User: The site on my target, a DUF3106 domain-containing protein from unclassified Chloroflexota, mixes small nonpolar residues with charged and polar ones. How can a binder cover the greasy parts without stranding groups that need water or a partner? I start from a 91-residue minibinder.

Target: MPTERRPLDSVLSTQVGKSEDEAVAWWKLRMEQIANIPSPTARAGALVPEWRELATLPEASRVALTRARILAVEQLTAEQRDRVFEARAIGAKQVPQAAADESTFIRDKVAPTLPAPLQQRVRDMVDRT

Starting binder: MDLFDELFEKAKNLDTKEDFEEFLELFKEAAEEIKNMENKIERILYLYSLYFAELIVEELVERNPDDEELREVFEEVEEMLEELEEFLRRQ

The two are predicted to dock like this:
């Protein structure tokens, strides 16, 4: 089987090594941009490949960036957050293995790093499917 | 409906040889369009759309390991992405 291929124009590689505040600010703008895409399927297309890109990073970088994304999503409006979660749900239906891998990583590696109330909400969300 | 929306819709229901042929043609057309984009932000967005389509096909192959035609579709997608990535790297 050929070696796993990686995205050429990695958006996430530009955020490796940045402070948490910088990563959260960047993620918030990106999540707002995704939430503004009118088509739910197009939103999933913008969101889901980031899961594979995150998986190509060293674990510490993957944890830091995923944590920052979770914190950024908490800063969205309820409407924007619903649109991001809808896109995630579409991704989970279309690419269930990629979604399962991302959920497992979040549950096992990222959630323990979060503040306790957020940790439980994140675990409840990823355990639902 | 734009080219990438058509690509996603076709990827959802890859069943017949006609579906495979139409999907590959849409994928190739999308890859060619990306080659002509000058705006880096726009190019990244559309490249991610192709990676999403790739992931959909990859998982479909994994769920249907005995379907040789579907595996051939995935191999062609991988080849087109590799060529696109090499082209963009030379930019």
């Amino acid at each position: 089987m050929p070696t796993e291929r990686r995205p050429l124009d990695s958006v996430l590689s530009t955020q490796v090594g940045k402070s948490e505040d910088e990563a959260v600010a960047w993620w918030k703008l990106r999540m707002e941009q995704i939430a503004n895409i009118p088509s739910p399927t197009a939103r999933a297309g913008a969101l889901v490949p980031e899961w594979r890109e995150l998986a190509t990073l060293p674990e510490a970088s993957r944890v830091a960036l995923t944590r920052a994304r979770i914190l950024a999503v908490e800063q969205l409006t309820a409407e924007q957050r619903d649109r991001v979660f809808e896109a995630r749900a579409i991704g989970a239906k279309q690419v269930p293995q990629a979604a399962a891998d991302e959920s497992t990583f979040i549950r096992d590696k990222v959630a323990p790093t979060l503040p306790a109330p957020l940790q439980q909400r994140v675990r409840d969300m990823v355990d639902r499917t | 409906m734009d080219l990438f929306d058509e690509l996603f819709e076709k990827a959802k229901n890859l069943d017949t040889k006609e579906d495979f042929e139409e999907f590959l043609e849409l994928f190739k057309e999308a890859a060619e369009e990306i080659k002509n984009m000058e705006n880096k932000i726009e190019r990244i967005l559309y490249l991610y759309s192709l990676y999403f389509a790739e992931l959909i096909v990859e998982e479909l192959v994994e769920r249907n390991p005995d379907d040789e035609e579907l595996r051939e579709v995935f191999e062609e997608v991988e080849e087109m992405l590799e060529e696109l990535e090499e082209f963009l790297r030379r930019q």

Reply: We can compare each step with the working design, the best so far, and carry forward only improvements. All structures and binding effects here are computed, not measured, and may be mistaken.

User: Binder Glu59, in helix 3, lies against target Val95 and Gln97 and hydrogen-bonds to the backbone of Gln97 and Ala98. Binder Arg63 grazes target Pro96. Would switching to Glu59→Phe + Arg63→Asn improve our hit?

Reply: No, the prediction is a large setback, with no reliable placement on the target. Phenylalanine's side chain cannot make those hydrogen bonds, a plausible cause, though the two replacements are not separated.

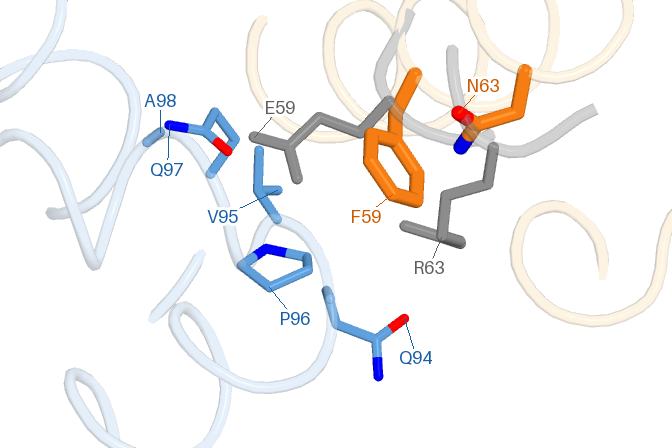
Glu59→Phe + Arg63→Asn near target Val95 to Ala98, with old side chains gray, new ones orange and target residues blue. In every panel, a dashed line is a polar contact in that particular model; the discussion ignores those that don't recur across predictions.

User: Binder Tyr51 touches target Pro7 and Pro49 and hydrogen-bonds to the Leu8 backbone. Binder Leu88 also meets that leucine, while Glu68 has no lasting contact. Is binding gained or reduced with Tyr51→Glu + Glu68→Lys + Leu88→Ile?

Reply: Predicted binding is sharply reduced. No convincing complex emerges. Putting a charge beside two prolines may be costly, but the other replacements could contribute.

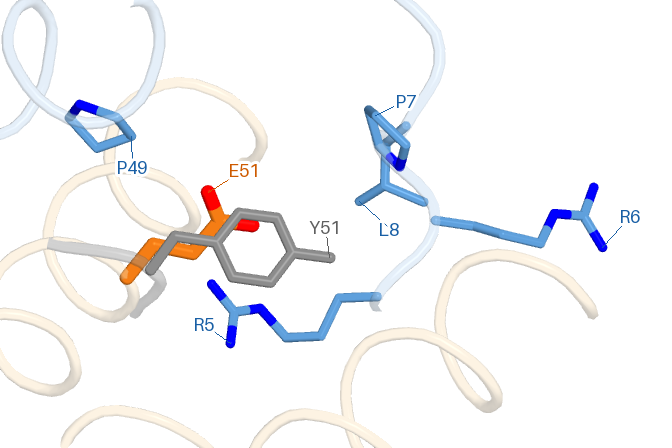
Tyr51→Glu beside target Pro7, Leu8 and Pro49.

User: Binder Tyr48 rests on target Pro49 and Glu50 and hydrogen-bonds to Glu53; binder Leu81 touches target Arg5. My colleague thinks Tyr48→Lys + Glu59→Phe + Leu81→Gln binds more poorly. Is that true?

Reply: Yes, the predictions side with your colleague by a wide margin. The binder's position is uncertain, and losing its Glu59 hydrogen bonds is again a suspect.

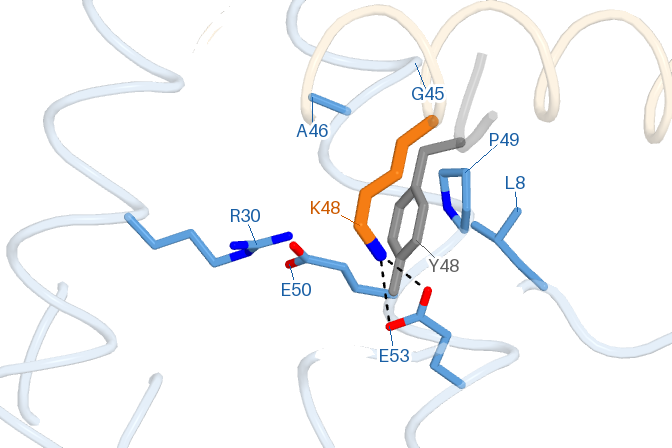
Tyr48→Lys near target Pro49, Glu50 and Glu53.

User: Binder Leu55 touches target Arg52 and Val95, while the binder's terminal Gln91 has no regular partner. Does Tyr48→Ser + Leu55→Met + Gln91→Asn, which also removes the ring from target Pro49, represent an improvement?

Reply: Yes, a large predicted improvement, and all three enter the working design. Binder Ser48 hydrogen-bonds to the backbone of target Gly45, and binder Met55 lies across target Val48, Pro49 and Arg52. A short hydroxyl side chain may allow a close approach while flexible methionine follows the surface, but neither earns the credit alone.

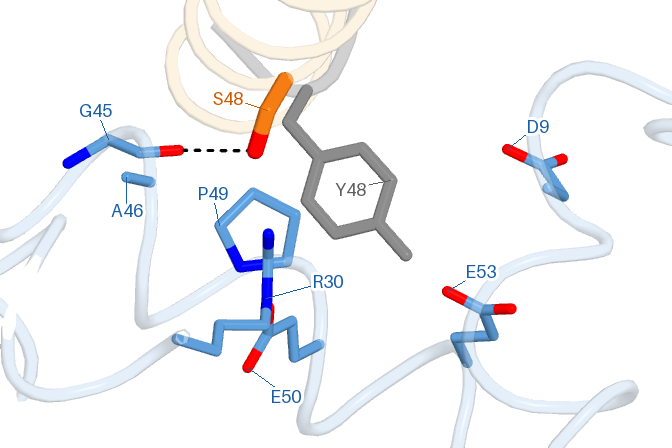
Tyr48→Ser with target Gly45, Ala46, Pro49 and Glu53.

User: Binder Leu45 now sits against target Ile37 and Ala46, and binder Glu59 retains its backbone bonds. Does Leu45→Tyr + Glu59→Tyr reduce affinity?

Reply: Yes, modelled affinity falls steeply. Tyr45 hydrogen-bonds to target Gln33 and Tyr59 touches target Pro96, while binder Phe52 loses target Val95. The new contacts apparently cannot repay the lost packing and backbone bonds.

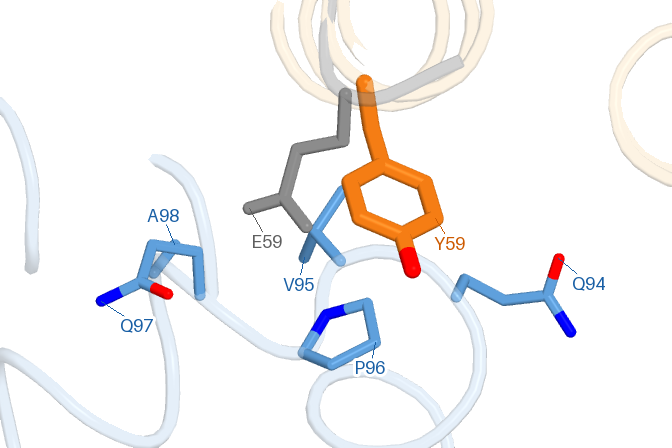
Glu59→Tyr beside target Pro96, Gln97 and Ala98.

User: Binder Tyr51 currently leans on target Arg5 and Pro49. Would trading the working design for Tyr51→Gln + Glu59→Arg improve things?

Reply: No, a major setback is predicted, without a dependable bound arrangement. Glutamate accepts hydrogen bonds from backbone NH groups, whereas arginine's side chain donates them, which may be part of the trouble.

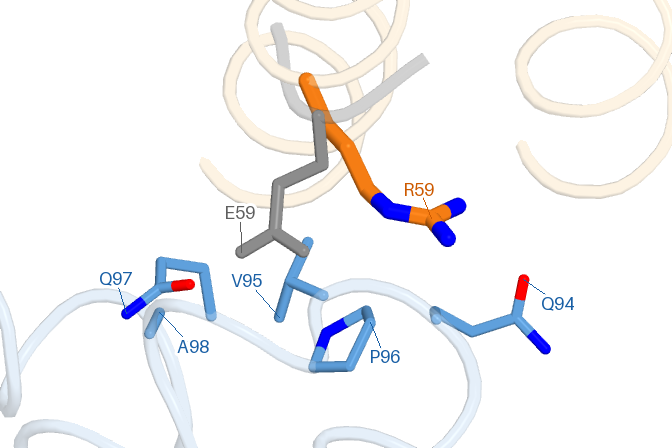
Glu59→Arg near target Val95, Gln97 and Ala98.

User: Binder Phe52 nestles among target Ala44, Gly45, Val48, Pro49, Gln94 and Val95. Binder Phe8, in helix 1, meets target Thr41, and binder Glu82 brushes target Thr3. Is binding gained or reduced with Phe8→Val + Phe52→Ile + Glu82→Gln?

Reply: Greatly reduced, in the prediction. There is no trustworthy complex to inspect, but smaller branched side chains probably cover less surface than the rings do.

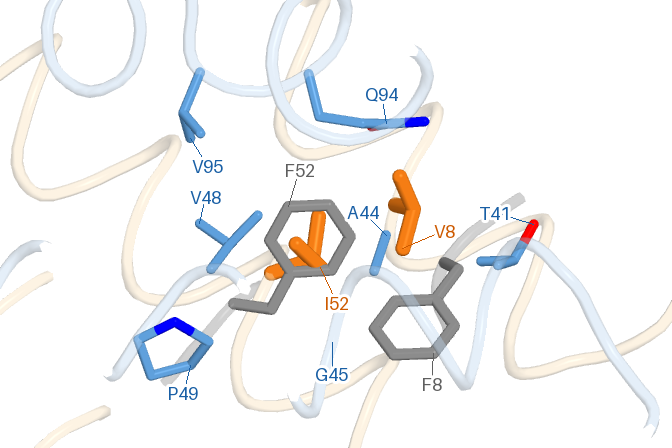
Phe52→Ile + Phe8→Val with target Thr41, Gly45, Val48 and Val95.

User: Binder Ile56 contacts target Gln94, and binder Leu88 still covers target Leu8. Is my colleague right to expect weaker binding from Phe52→Met + Ile56→Leu + Leu88→Gln?

Reply: Yes, computed binding is far weaker, and the docking is again unresolved. Both steps that remove binder Phe52 fare badly, suggesting its flat ring matters, although neither isolates it.

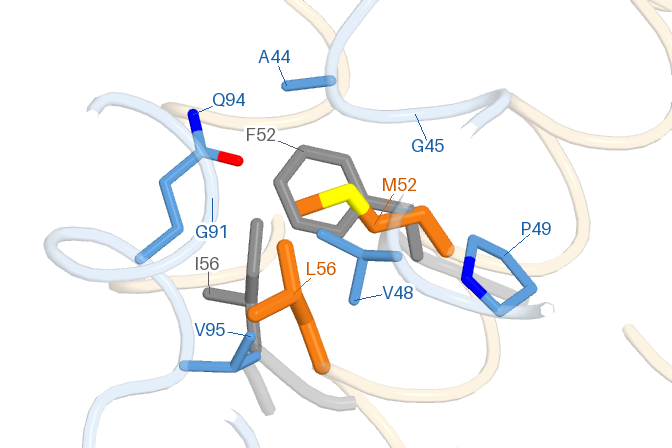
Phe52→Met + Ile56→Leu near target Val48, Pro49, Gln94 and Val95.

User: Binder Glu54 forms salt bridges with target Arg5 and Arg52. Does Glu54→Asp + Ile56→Met + Glu59→Gln, a conservative set, represent an improvement?

Reply: No, a large predicted regression. Asp54 pairs with target Arg6 instead, Met56 only skims target Gln94 and Val95, and Gln59 touches target Pro96 without the backbone bonds. Binder Ser48 loses its hydrogen bond, though binder Asp5 gains one to target Ser39. Exact reach and charge seem to matter here.

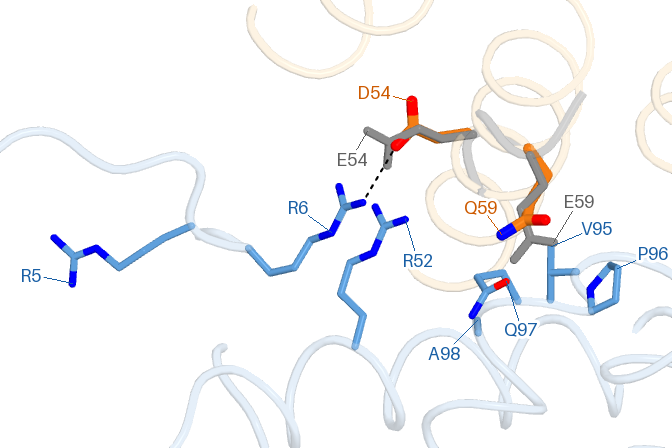
Glu59→Gln + Glu54→Asp with target Arg5, Arg6, Arg52 and Pro96.

User: Binder Met55 spans target Val48, Pro49 and Arg52, and binder Arg89 touches target Arg6 and hydrogen-bonds to its backbone. Does Met55→Leu + Arg89→Asp reduce affinity?

Reply: Yes, expected affinity drops a long way. Leu55 makes only glancing contacts and Asp89 none that last. Binder Ser48 loses its bond to target Gly45, and binder Glu54 its bridge to target Arg5. This fits a role for methionine's reach, though the charge reversal could also be responsible.

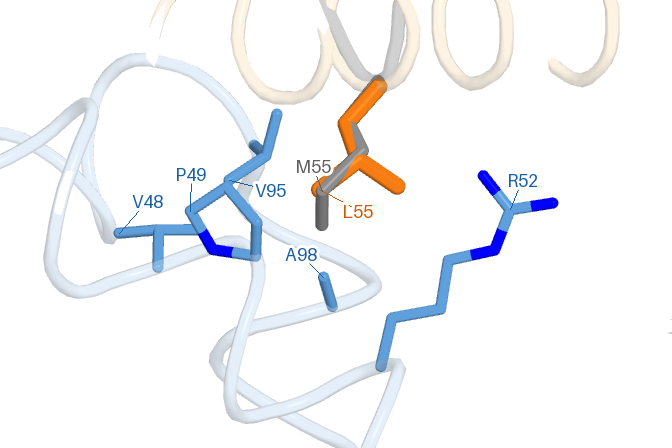
Met55→Leu beside target Val48, Pro49 and Arg52.

User: Binder Ile44 grazes target Val11, and binder Glu85, in helix 4, forms a salt bridge with target Arg5. Would moving to Ile44→Leu + Leu45→Val + Glu85→Met improve our hit?

Reply: No, it is a severe computed setback. Leu44 has no stable contact, Val45 scarcely reaches target Arg30, Ile37 and Ala46, and Met85 rests on target Pro7. Binder Leu88 also lets go of target Leu8. Looser nonpolar packing may explain the decline.

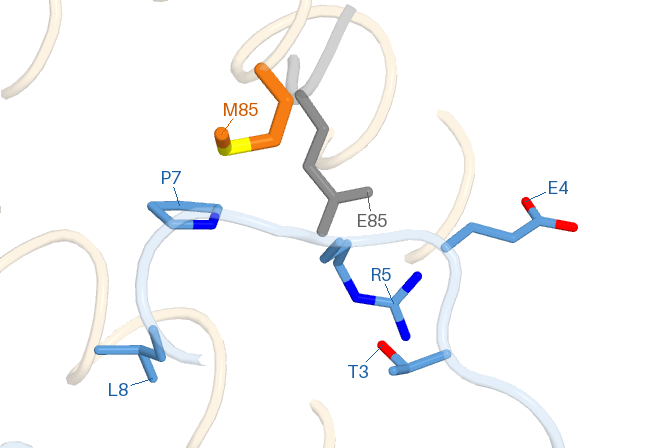
Glu85→Met near target Arg5, Pro7 and Leu8.

User: Binder Glu54 still bridges two target arginines, with binder Glu82 close to target Thr3. Is binding gained or reduced with Leu45→His + Glu54→Lys + Glu82→Lys?

Reply: Predicted binding is much reduced. The binder shifts, His45 keeps only target Ile37, and neither lysine finds a steady partner. Binder Met55 leaves target Arg52 and picks up Val95. Repulsion between the added positive charges and the target's arginines is a likely contributor.

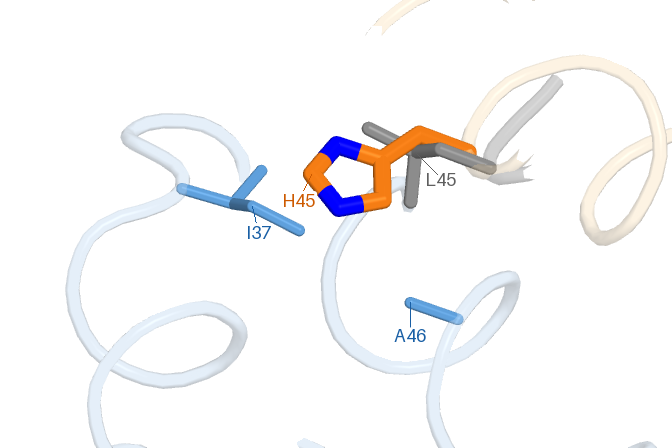
Leu45→His with target Ile37 and Ala46.

User: Binder Ser49 just reaches target Gly45, and binder Ile41 has no consistent contact. My colleague expects Ile41→Glu + Ser49→Phe to bind more poorly. Do you agree?

Reply: No, it is predicted to bind more strongly, so both replacements join the working design. Phe49 covers target Ala42, Gly45 and Ala46, while Glu41 stays unengaged. Such small residues leave room for a ring to lie against the helix, making Phe49 the likelier cause, though it is not tested alone.

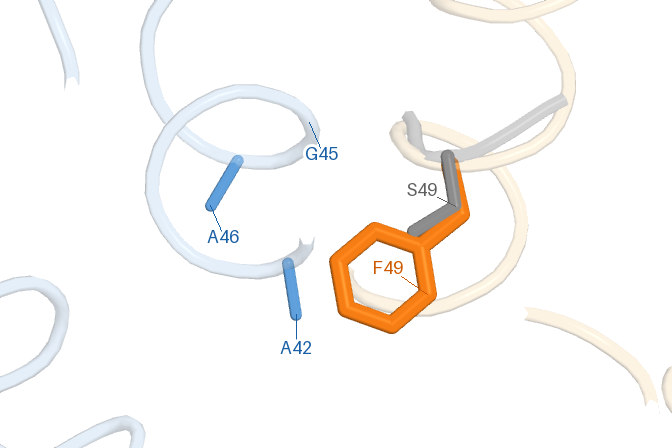
Ser49→Phe beside target Ala42, Gly45 and Ala46.

User: Binder Phe8 touches target Thr41, and binder Ser48 bonds to target Gly45. Does Phe8→Ser + Ser48→Leu represent an improvement?

Reply: No, a predicted regression. Ser8 only brushes target Thr41 and Gln94, and Leu48 meets target Ala46 without the hydrogen bond. Binder Phe49 trades target Ala46 for Thr41. Either the missing ring or the missing hydroxyl could account for it.

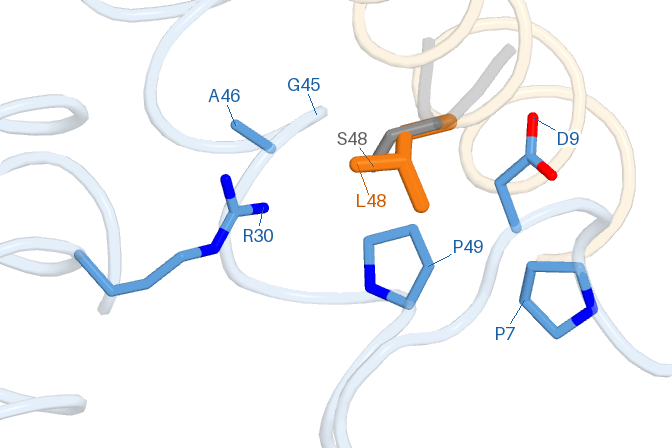
Ser48→Leu near target Gly45, Ala46 and Pro49.

User: Binder Ala31, in helix 2, and Lys40, in helix 3, have no persistent target contacts. Does Ala31→Val + Lys40→Tyr reduce affinity?

Reply: No, modelled affinity seems steady, and the working design stays. Tyr40 grazes target Val11, and binder Arg89 loses a contact with target Leu8. These changes are probably too peripheral to matter.

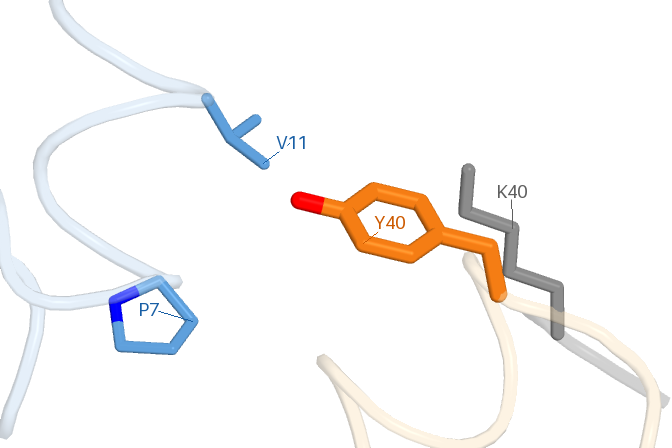
Lys40→Tyr with target Pro7 and Val11.

User: Binder Tyr51 now touches target Pro7, Asp9 and Pro49. Would swapping the working design for Lys40→Tyr + Tyr51→Thr improve our hit?

Reply: No, the prediction is a lateral change, so it is not kept. Thr51 retains target Pro49, and Tyr40 lightly touches target Asp9. The ring at binder position 51 looks dispensable here, so the earlier losses with glutamate and glutamine may reflect those particular side chains or their companion replacements.

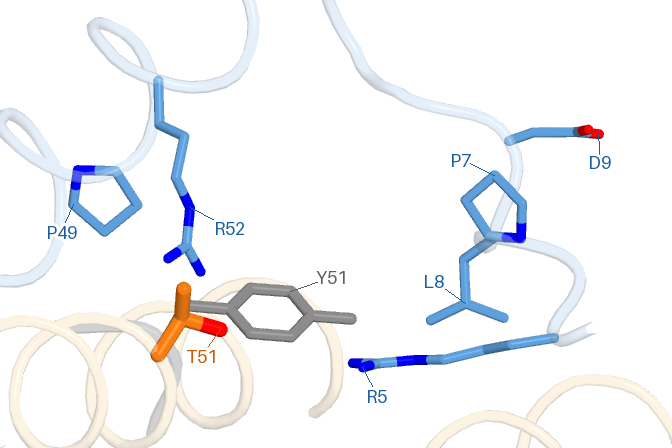
Tyr51→Thr beside target Pro7, Asp9 and Pro49.

User: Binder Glu85 pairs with target Arg5 and touches Leu8, while binder Asn39 sits unengaged in a loop. Is binding gained or reduced with Asn39→Ala + Glu85→Thr?

Reply: Neither; computed binding is about unchanged, and the working design stands. Neither new residue holds a target contact, and binder Arg89 loses target Leu8. Other binder glutamates near target Arg5 may make this salt bridge redundant.

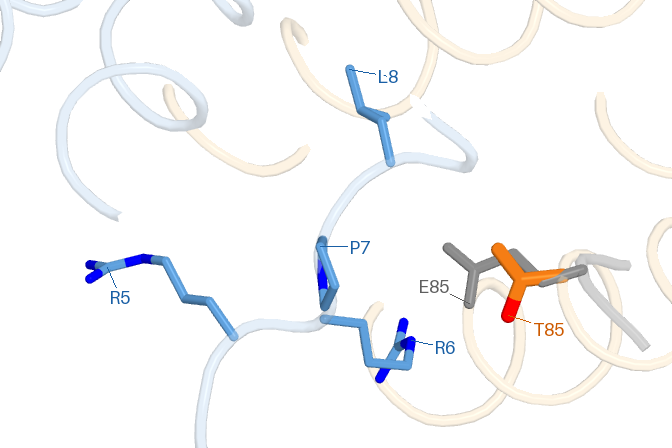
Glu85→Thr near target Arg5 and Leu8.

User: Binder Ser48 keeps its bond to target Gly45, and binder Arg63 skims target Pro96. Is it true, as my colleague thinks, that Ser48→Gly + Arg63→Glu binds more poorly?

Reply: Yes, weaker binding is predicted. Gly48 hardly reaches target Gly45 and Pro49, and Glu63 has no lasting partner. Binder Phe52 gains target Ile90 and Gly91, but binder Leu45 and Phe49 both lose target Ala46, and Phe49 also loses target Gly45. Glycine lacks the hydroxyl and tends to destabilize helices, so smallness alone is probably insufficient.

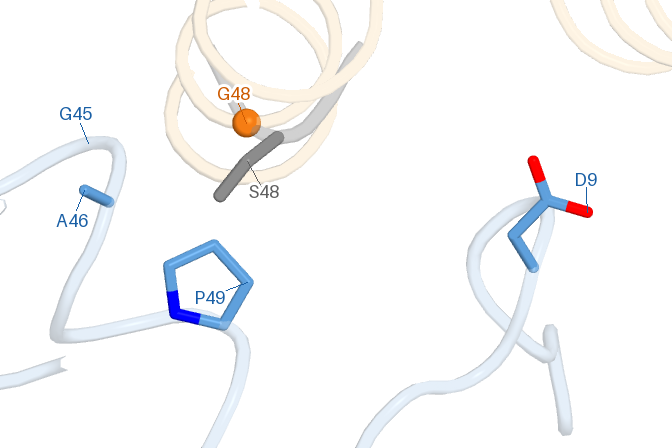
Ser48→Gly with target Gly45, Ala46 and Pro49.

User: Which design comes out best overall?

Reply: The one carrying Ile41→Glu + Tyr48→Ser + Ser49→Phe + Leu55→Met + Gln91→Asn. It is predicted to bind far better than the start, with a confidently modelled interface.

Final binder: MDLFDELFEKAKNLDTKEDFEEFLELFKEAAEEIKNMENKEERILYLSFLYFAEMIVEELVERNPDDEELREVFEEVEEMLEELEEFLRRN

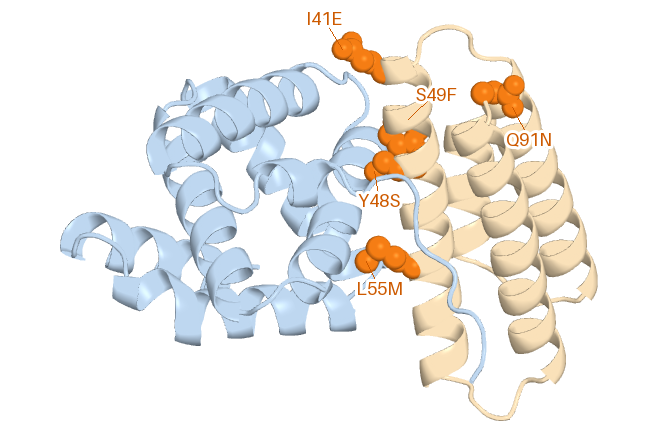
The whole final complex, with the target pale blue, the binder pale orange and side chains that differ from the start as orange spheres.

User: What does this target want from a binder?

Reply: The predictions favor a close fit along binder helix 3, although every step combines replacements, so individual roles are inferred. At the center, they favor a small hydrogen-bonding residue, Ser48, facing the backbone of target Gly45. Around it go nonpolar side chains: the Phe49 ring over target Ala42, Gly45 and Ala46, the Phe52 ring between that helix and target Gln94 and Val95, flexible Met55 across target Val48, Pro49 and Arg52, and Leu45 on target Ala46.

Farther out, they favor glutamates, with binder Glu54 reaching target Arg5 and Arg52, and binder Glu59 meeting the backbone of target Gln97 and Ala98. Binder Phe8 and Leu88 add packing against target Thr41 and Leu8, respectively, while binder positions 51 and 85 appear to tolerate threonine.

On the binder, the predictions argue against replacing Glu59 or Phe52, shortening Glu54 or reversing its charge, and putting either a bulky side chain or glycine at position 48.